# Mutating a minibinder against glutaredoxin arsenate reductase

The target is bacterial glutaredoxin arsenate reductase.

Target sequence: MHLAVDSTVRRPEIKCAGKPKVAFVCVHNSCRSQIAEALGRRLASDVFESYSAGTELKDHINPDAVRLMKQVYGIDMEQTQRSKLISDIPAPDVVVLMGCNVSCPNLAGQYTEDWGLDDPSGRSDEVFLDTIRQIEEKVIQLKRKLS

Starting binder sequence: DPNIDFHRENIVETRRLGREALKTAKNPRLFRKEYRKRLELYARLLRERMRDDRARRRAAGLPQ

Folding the sequences together gives this model.
Amino acid sequence: MHLAVDSTVRRPEIKCAGKPKVAFVCVHNSCRSQIAEALGRRLASDVFESYSAGTELKDHINPDAVRLMKQVYGIDMEQTQRSKLISDIPAPDVVVLMGCNVSCPNLAGQYTEDWGLDDPSGRSDEVFLDTIRQIEEKVIQLKRKLS
Amino acid sequence: DPNIDFHRENIVETRRLGREALKTAKNPRLFRKEYRKRLELYARLLRERMRDDRARRRAAGLPQ
């Protein structure tokens, strides 16, 4: 049995000056997309620029996300990040949807992925940490794909 | 290979952060479980990358 292995998959064709700009998107830009932005900056800034946005604003980043990101990574998202609208970020080259409930016809990058992640808001710390770990793996995979 | 070095460095850094976080963790059993899962993830990613690198080098006629 032959598998189509990832090592033979070509990099998505993205035309941009310098590093591609990646936008992580969820509805409120308060949880999953903020976590992805923080992890993208920590783990992949040598390959791509990380932004996040939503179709609606929240006053605050999710407090459980803030607390757990500090505990696991030593990242204080409140110092460097906030909920933003799509119009608040540079036009991205790559769009990553956190889950399929977001319609983004006016935020079409040259390449789009949907990570299909469950929303951990209001769930236990174990569920939340599992979501954070999934986001990290996806960020690392995206870094490899865009390298 | 910079990608292999990246995964090795993640393992080292995760161990360091785990030791520091566990000194003050309110729920240390949960965080031990989480750090174990993260180390397992990085170990898997490292193995996958090393396998892919050998395959790429072989296909290009490069030394192993």
């Amino acid at each position: 049995m032959h598998l189509a292995v990832d090592s033979t998959v070509r990099r998505p064709e993205i035309k941009c000056a310098g590093k591609p700009k990646v936008a992580f998107v969820c509805v409120h830009n308060s949880c999953r997309s903020q976590i992805a932005e923080a992890l993208g900056r920590r783990l992949a800034s040598d390959v791509f620029e990380s932004y996040s946005a939503g179709t609606e604003l929240k006053d605050h980043i999710n407090p459980d996300a803030v607390r757990l990101m500090k505990q696991v990574y030593g990242i204080d998202m409140e110092q460097t990040q906030r909920s933003k609208l799509i119009s608040d970020i540079p036009a991205p080259d790559v769009v990553v949807l956190m889950g399929c409930n977001v319609s983004c016809p006016n935020l079409a990058g040259q390449y789009t992925e949907d990570w299909g992640l469950d929303d951990p808001s209001g769930r236990s710390d174990e569920v939340f940490l599992d979501t954070i770990r999934q986001i990290e793996e996806k960020v690392i995979q995206l870094k490899r794909k865009l390298s | 290979d910079p990608n292999i070095d990246f995964h090795r460095e993640n393992i080292v850094e995760t161990r360091r952060l785990g030791r520091e976080a566990l000194k003050t963790a309110k729920n240390p059993r949960l965080f031990r479980k989480e750090y174990r899962k993260r180390l397992e993830l990085y170990a898997r990613l490292l193995r996958e990358r090393m396998r892919d690198d050998r395959a790429r080098r072989r296909a290009a006629g490069l030394p192993q």

Nothing here has been measured in the laboratory: the structures and all effects on binding are computed predictions.

## Arg38→Gln

What happens when Arg38, on the binder's second helix, becomes a neutral glutamine?

Predicted binding is far weaker, and the starting design stays. Arg38 lies against the target's Val72, Tyr73 and Arg133 and forms a salt bridge with its Glu136. The glutamine variant cannot be placed reliably on the target, so there are no new contacts to compare, and we cannot tell which lost interaction, if any, is responsible.

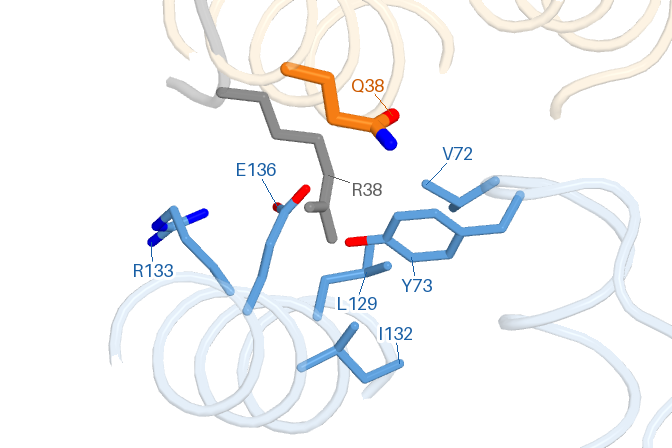
Arg38→Gln near target Val72, Tyr73, Arg133 and Glu136, with the old side chain in gray, the new one in orange and target residues in blue. Each close-up shows one of several predicted models, with close polar atoms joined by dashes; the text follows the consensus of the predictions, so the two can differ.

## Leu41→Glu

One turn along the same helix, how does the binder fare with glutamate in place of Leu41?

It ranks far worse than the starting design, and the mutation is dropped. Leucine rests against the target's Glu137, while the variant has no trustworthy bound arrangement. A reasonable inference is that a negative charge is repelled by that acidic neighbor.

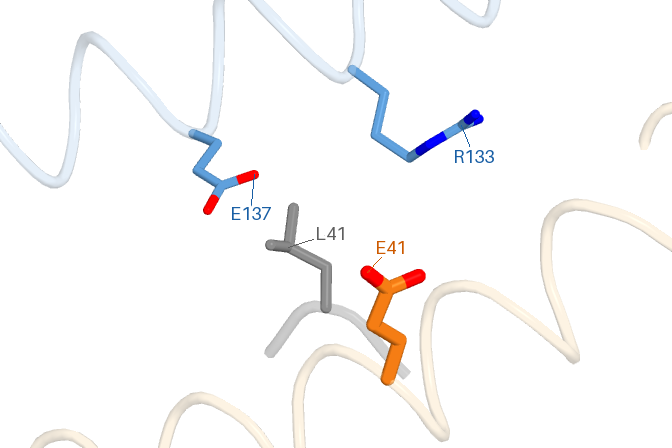
Leu41→Glu, with the variant laid onto the earlier design's pose, beside target Arg133 and Glu137.

## Leu41→Met

And if the binder's Leu41 becomes methionine instead?

The modelled interface improves, making this the best design so far. Where leucine meets only the target's Glu137, methionine also reaches Arg133 and Glu136. Charged residues have nonpolar carbon stems, and a flexible, unbranched side chain can probably settle along them without bringing a charge of its own.

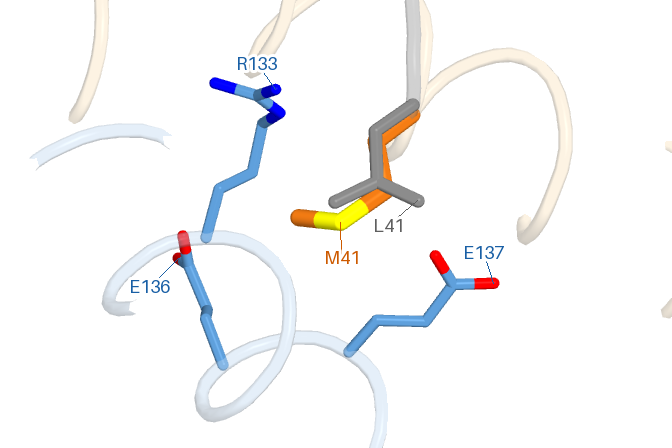
Leu41→Met with target Arg133, Glu136 and Glu137.

## Arg44→Tyr

With Met41 in place, what does tyrosine do at Arg44 of the binder's second helix?

This step is computed to be highly unfavorable, so arginine stays. Its salt bridge to the target's Glu137 gives way to a tyrosine contact with target Ala4. Elsewhere, binder Arg49 comes against target Arg144, and binder Met41 leaves target Arg133. The ring's new contact seems a poor substitute for the charge pair.

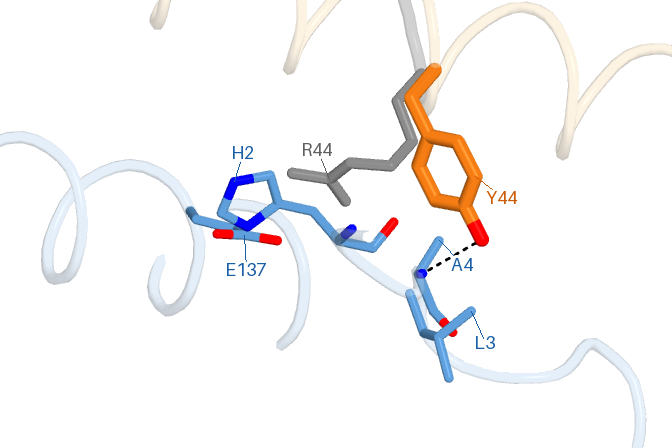
Arg44→Tyr with target His2, Leu3, Ala4 and Glu137.

## Leu45→Lys

Next door on the binder, what follows from turning Leu45 into a positively charged lysine?

The variant ranks worse than the best design so far and is set aside. Lysine keeps leucine's contact with the target's Ile140 and adds a salt bridge to its Glu137, while binder Met41 loses touch with target Arg133. Leucine is probably the better cover for a hydrophobic isoleucine, and a new salt bridge need not repay the cost of drawing a charge out of water.

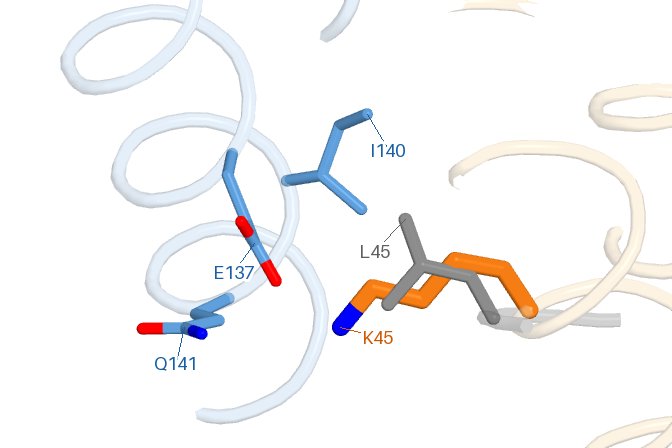
Leu45→Lys with target Glu137, Ile140 and Gln141.

## Asn10→Gln

On the binder's first helix, what is the effect of lengthening Asn10 to glutamine?

Predicted binding is stronger, and Gln10 is carried forward with Met41. Asparagine only grazes the target's Leu43, whereas glutamine, longer by one methylene, sits against it. That reach may explain the gain, which comes even though binder Phe6 loses contact with target Lys143 and binder Met41 with target Arg133.

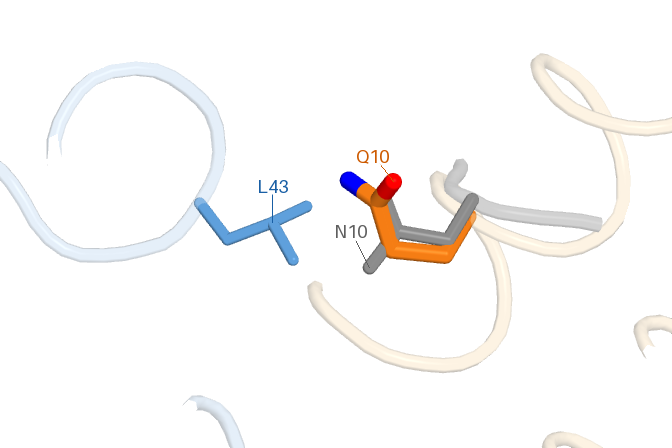
Asn10→Gln beside target Leu43.

## Arg49→Glu

What if the charge of Arg49, on the binder's second helix, is reversed with glutamate?

The design ranks better, and Glu49 joins the best design so far. Arg49 lies against the target's Arg144, putting positive charges close together. Glutamate forms a salt bridge with that same residue, so the likely explanation is that repulsion has become attraction.

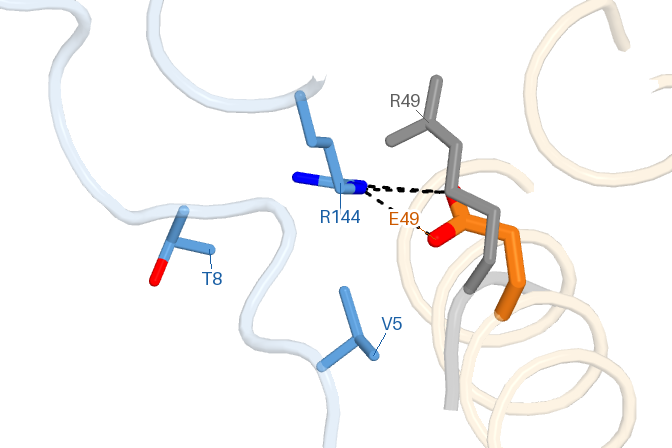
Arg49→Glu with target Val5, Thr8 and Arg144.

## Leu17→Ile

Does it matter if Leu17, on the binder's first helix, becomes its isomer isoleucine?

It does: the modelled interface deteriorates, and leucine is kept. Both side chains lean on the target's Tyr73, and the variant even gains a hydrogen bond from binder Tyr35 to the backbone of target Gln71. These contacts do not explain the result. One possibility is that isoleucine, which branches next to the backbone, sits less comfortably in the helix.

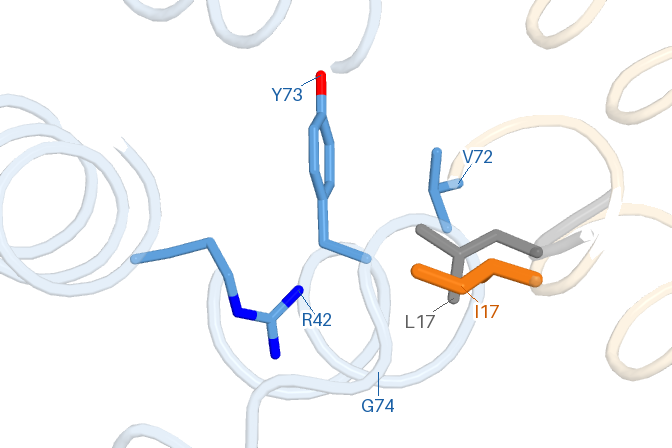
Leu17→Ile with target Arg42, Val72, Tyr73 and Gly74.

## Asp52→Leu

Farther down the binder's second helix, how does a hydrophobic leucine compare with Asp52?

The two rank about the same, so aspartate remains. Although Asp52 pairs with the target's Arg144 in the starting design, it has no persistent partner in the best design so far. Leucine merely brushes Arg144, so little appears to be lost or gained.

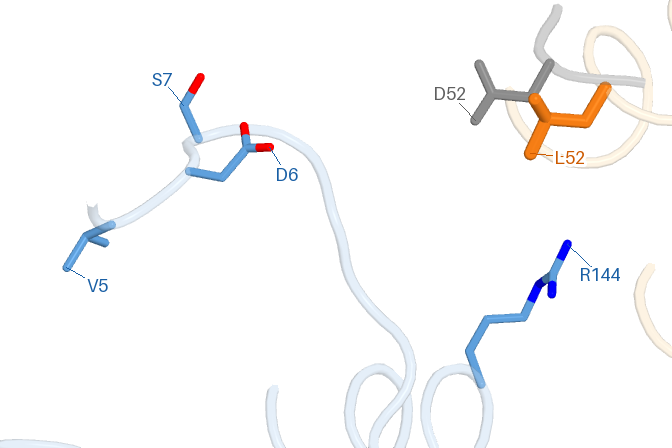
Asp52→Leu with target Val5, Asp6, Ser7 and Arg144.

## Met41→Tyr

What comes of putting an aromatic tyrosine where the binder now has Met41?

Predicted binding weakens, and methionine holds its place. Tyrosine keeps the contact with target Glu137 but trades Glu136 for Ile140. Around it, binder Arg38 loses a hydrogen bond to target Tyr73, binder Arg44 its salt bridge to Glu137, and binder Leu45 its contact with Ile140. The rigid ring seems to make room for itself at its neighbors' expense.

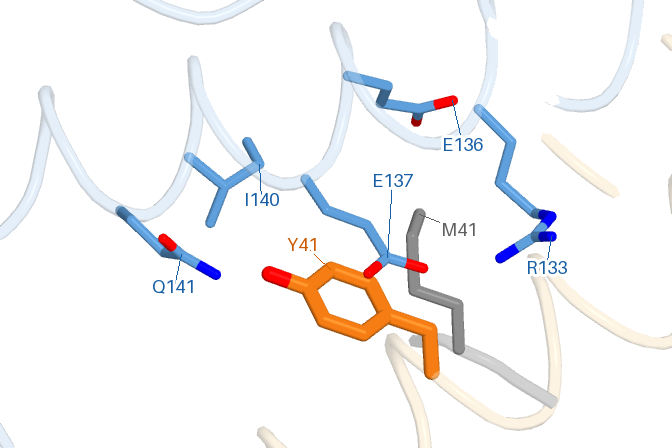
Met41→Tyr with target Arg133, Glu136, Glu137 and Ile140.

## Lys33→Tyr

Early in the binder's second helix, what is the result of exchanging Lys33 for tyrosine?

Predicted binding is essentially unchanged, and the mutation is not adopted. Lysine's salt bridge to the target's Glu126 disappears, and tyrosine finds no lasting partner. The charge of binder Lys37 also ceases to crowd that of target Arg133. These effects may cancel, or the bridge may simply contribute little.

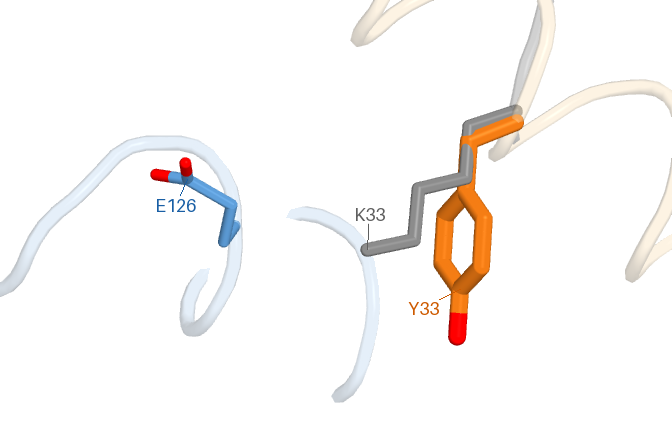
Lys33→Tyr beside target Glu126.

## Phe6→Ile

How does the design respond when Phe6, on the binder's first helix, becomes isoleucine?

The modelled interface deteriorates sharply, so phenylalanine stays. Its ring spans the target's Leu43 and Ile140, while isoleucine reaches neither and only skims target Lys143. Binder Arg38 gains a contact with target Val72, which does not compensate. The smaller, branched side chain apparently gives up a hydrophobic patch and offers little in return.

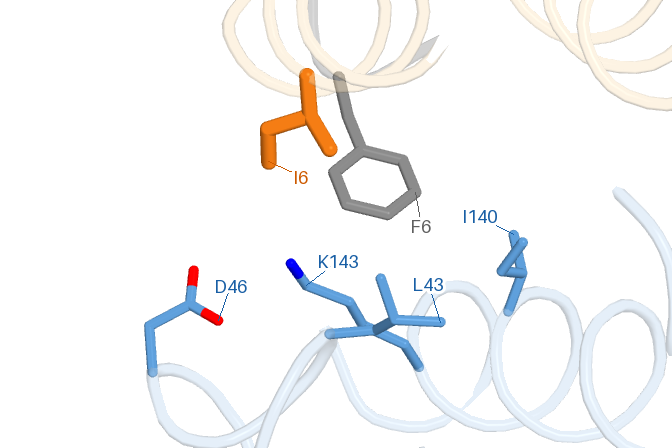
Phe6→Ile with target Leu43, Asp46, Ile140 and Lys143.

## Asp52→Glu

Suppose the binder's Asp52 keeps its charge but grows into glutamate: what then?

This step is computed to be roughly neutral, and Asp52 is retained. Aspartate has no stable contact here, while the longer glutamate reaches the target's Asp6. Contact between acidic side chains would be expected to offer little, which fits the outcome.

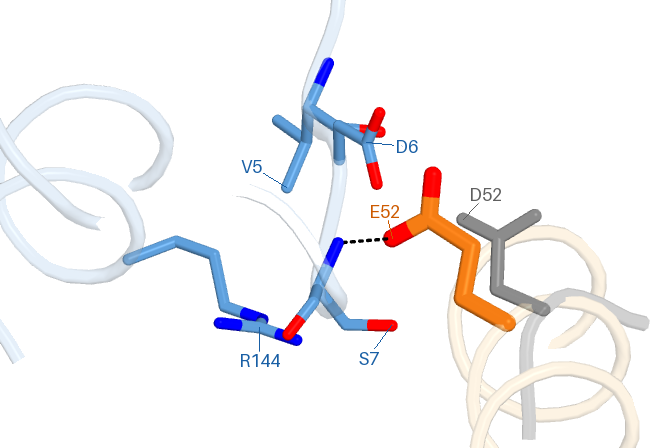
Asp52→Glu with target Val5, Asp6, Ser7 and Arg144.

## Asn3→Met

Near the binder's amino terminus, what does methionine do in place of Asn3?

The mutation is computed to be favorable, and Met3 is carried forward alongside Gln10, Met41 and Glu49. Asparagine contacts the target's Arg144, and methionine extends that contact to Lys143. As at binder position 41, a flexible nonpolar chain plausibly benefits from lying along the stems of charged target residues.

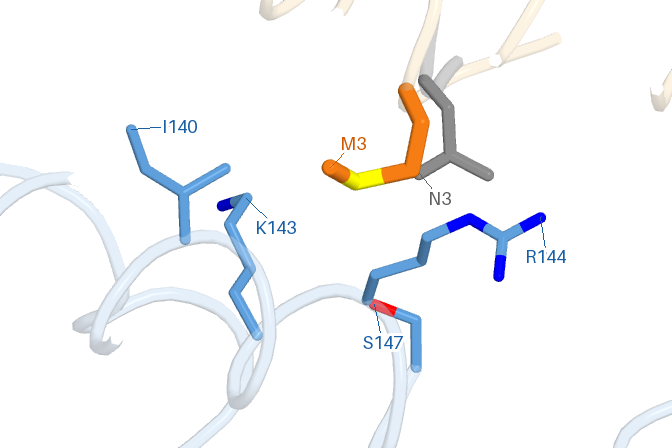
Asn3→Met with target Ile140, Lys143, Arg144 and Ser147.

## Arg38→Glu

Back on the binder's second helix, what should we expect when Arg38 becomes glutamate?

It ranks about level with the best design so far, which keeps arginine. Glutamate preserves the hydrogen bond to target Tyr73 and the contact with target Arg133, but no longer packs against Tyr73, and it faces target Glu136 with a like charge where there was a salt bridge. Meanwhile, binder Phe31 gains contact with target Leu68, and binder Tyr35 hydrogen-bonds to the backbone of target Gln71.

Those gains may offset the losses, and a positive charge is evidently not required in this design. The contacts do not explain why glutamine fares so much worse, though that step is made in a different background, the starting design.

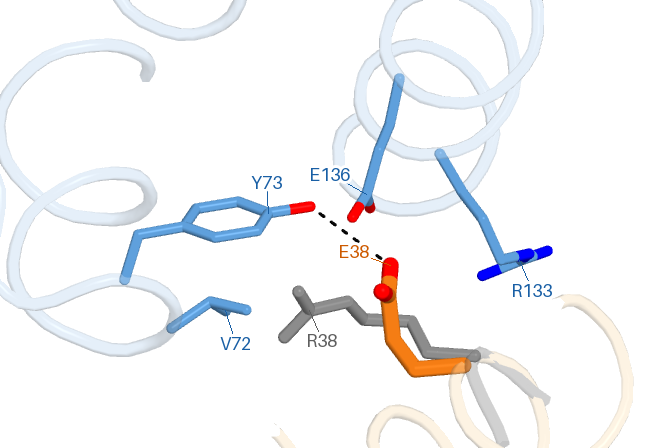
Arg38→Glu with target Val72, Tyr73, Arg133 and Glu136.

## Leu17→Gln

How does a polar glutamine compare with the binder's Leu17?

There is no real change in predicted binding, and leucine stays. Its packing against the target's Tyr73 gives way to glancing contacts with Arg42, Val72 and Tyr73, while binder Phe31 picks up target Leu68 and Leu129. Since glutamine is tolerated and isoleucine ranks worse, shape near the backbone may matter more here than hydrophobicity.

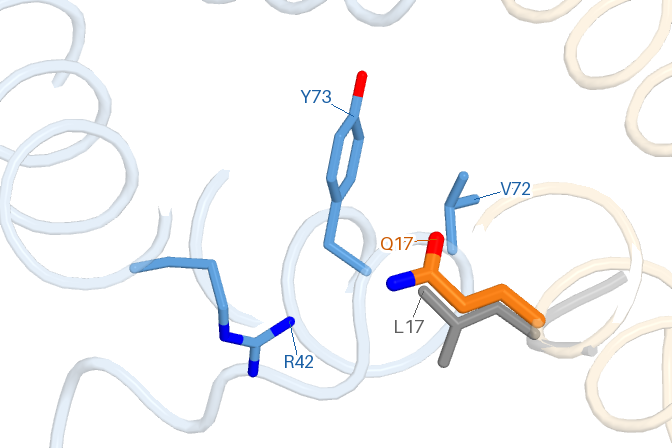
Leu17→Gln with target Arg42, Val72 and Tyr73.

## Phe6→Leu

What about leucine in place of the binder's Phe6?

The variant ranks worse and is not kept. Phenylalanine now lies against the target's Leu43, Ile140 and Lys143, whereas leucine makes only faint contact with Leu43 and Lys143. Target Ile140 also loses binder Tyr42 and gains binder His7. A new hydrogen bond from binder Gln10 to target Glu136 and a contact from binder Phe31 to target Leu68 do not make up the difference. Leucine is probably too small to stand in for the ring.

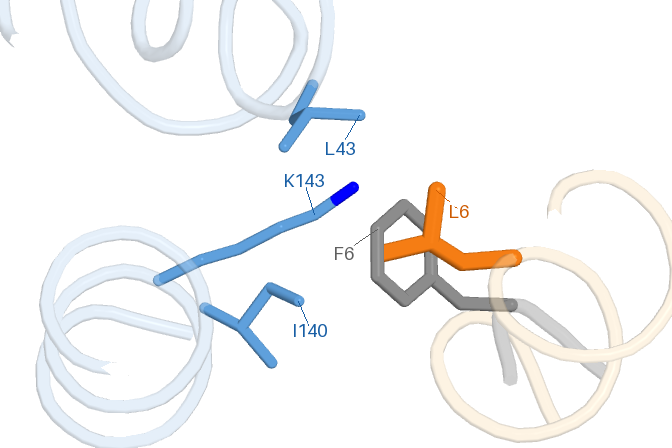
Phe6→Leu with target Leu43, Ile140 and Lys143.

## Phe6→Asp

And where does the design rank if the binder's Phe6 becomes a small, acidic aspartate?

It ranks about the same, so Phe6 remains. Aspartate gives up the ring's packing but forms a salt bridge with the target's Lys143, despite the like charge of target Asp46 nearby. Binder Gln10 also settles against target Leu43. These interactions may replace what the ring provides, including a charge pair that neither isoleucine nor leucine can offer.

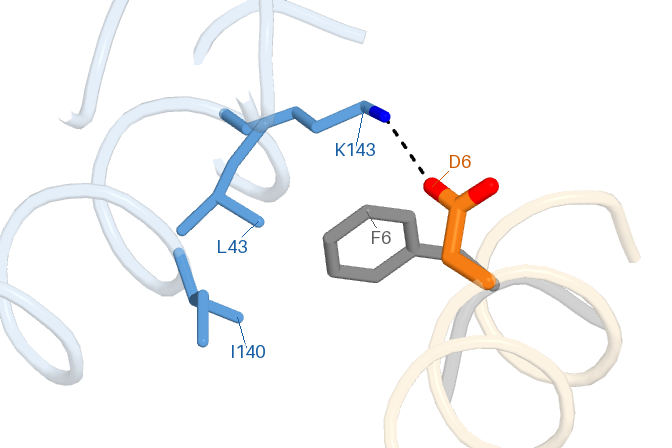
Phe6→Asp with target Leu43, Ile140 and Lys143.

## Phe31→Met

What happens when Phe31, early in the binder's second helix, becomes methionine?

The modelled interface is about as good as before, and phenylalanine is kept. The ring touches the target's Gln71 and Val72, while methionine holds on to Val72 alone. This suggests that neither the ring nor its contact with Gln71 is essential.

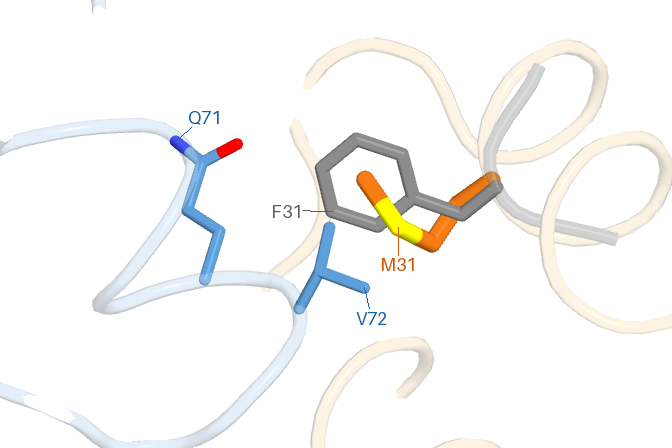
Phe31→Met with target Gln71 and Val72.

## Asn3→Met, Asn10→Gln, Leu41→Met and Arg49→Glu together

The best design overall carries these four mutations. It ranks far better than the starting design, and its interface is predicted with confidence.

Final binder sequence: DPMIDFHREQIVETRRLGREALKTAKNPRLFRKEYRKRLEMYARLLREEMRDDRARRRAAGLPQ

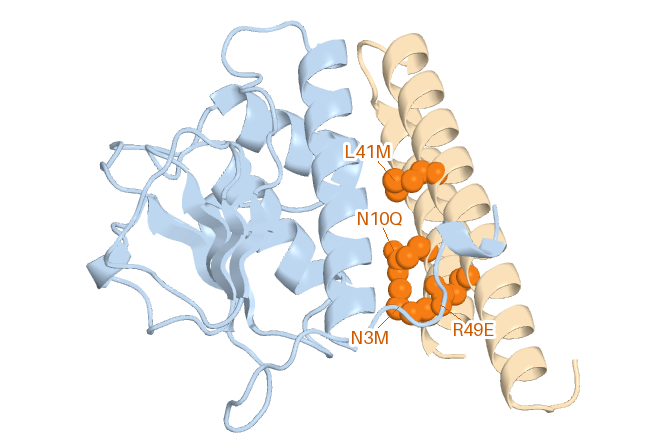
The whole final complex, with the target in pale blue, the binder in pale orange and the side chains that differ from the start as orange spheres.

So what does this target want from a binder? Much of the modelled interface joins the binder's second helix to the target's helical surface from Asp125 to Arg144. Here the predictions favor arginine at binder position 44, opposite target Glu137, and glutamate at 49, opposite target Arg144. They also favor nonpolar side chains that fit their surroundings: methionine at binder positions 3 and 41, along the stems of charged residues, and leucine at 45, on target Ile140. Binder Leu30, Glu34, Tyr35 and Tyr42 also contact the target, but no step tests them.

On the binder's first helix, the predictions favor phenylalanine at 6, across target Leu43, Ile140 and Lys143, with aspartate a comparable alternative. Glutamine is preferred to asparagine at 10, although its contact with Leu43 does not persist in the final model, and either leucine or glutamine serves at 17. On the second helix, position 38 accepts arginine or glutamate, both hydrogen-bonding to target Tyr73, while 31, 33 and 52 tolerate the replacements tried.

The predictions weigh most heavily against isoleucine at binder position 6, glutamine at 38, glutamate at 41 and tyrosine at 44. They also disfavor leucine at 6, isoleucine at 17, tyrosine at 41 and lysine at 45, even though each of these four variants gains a contact somewhere.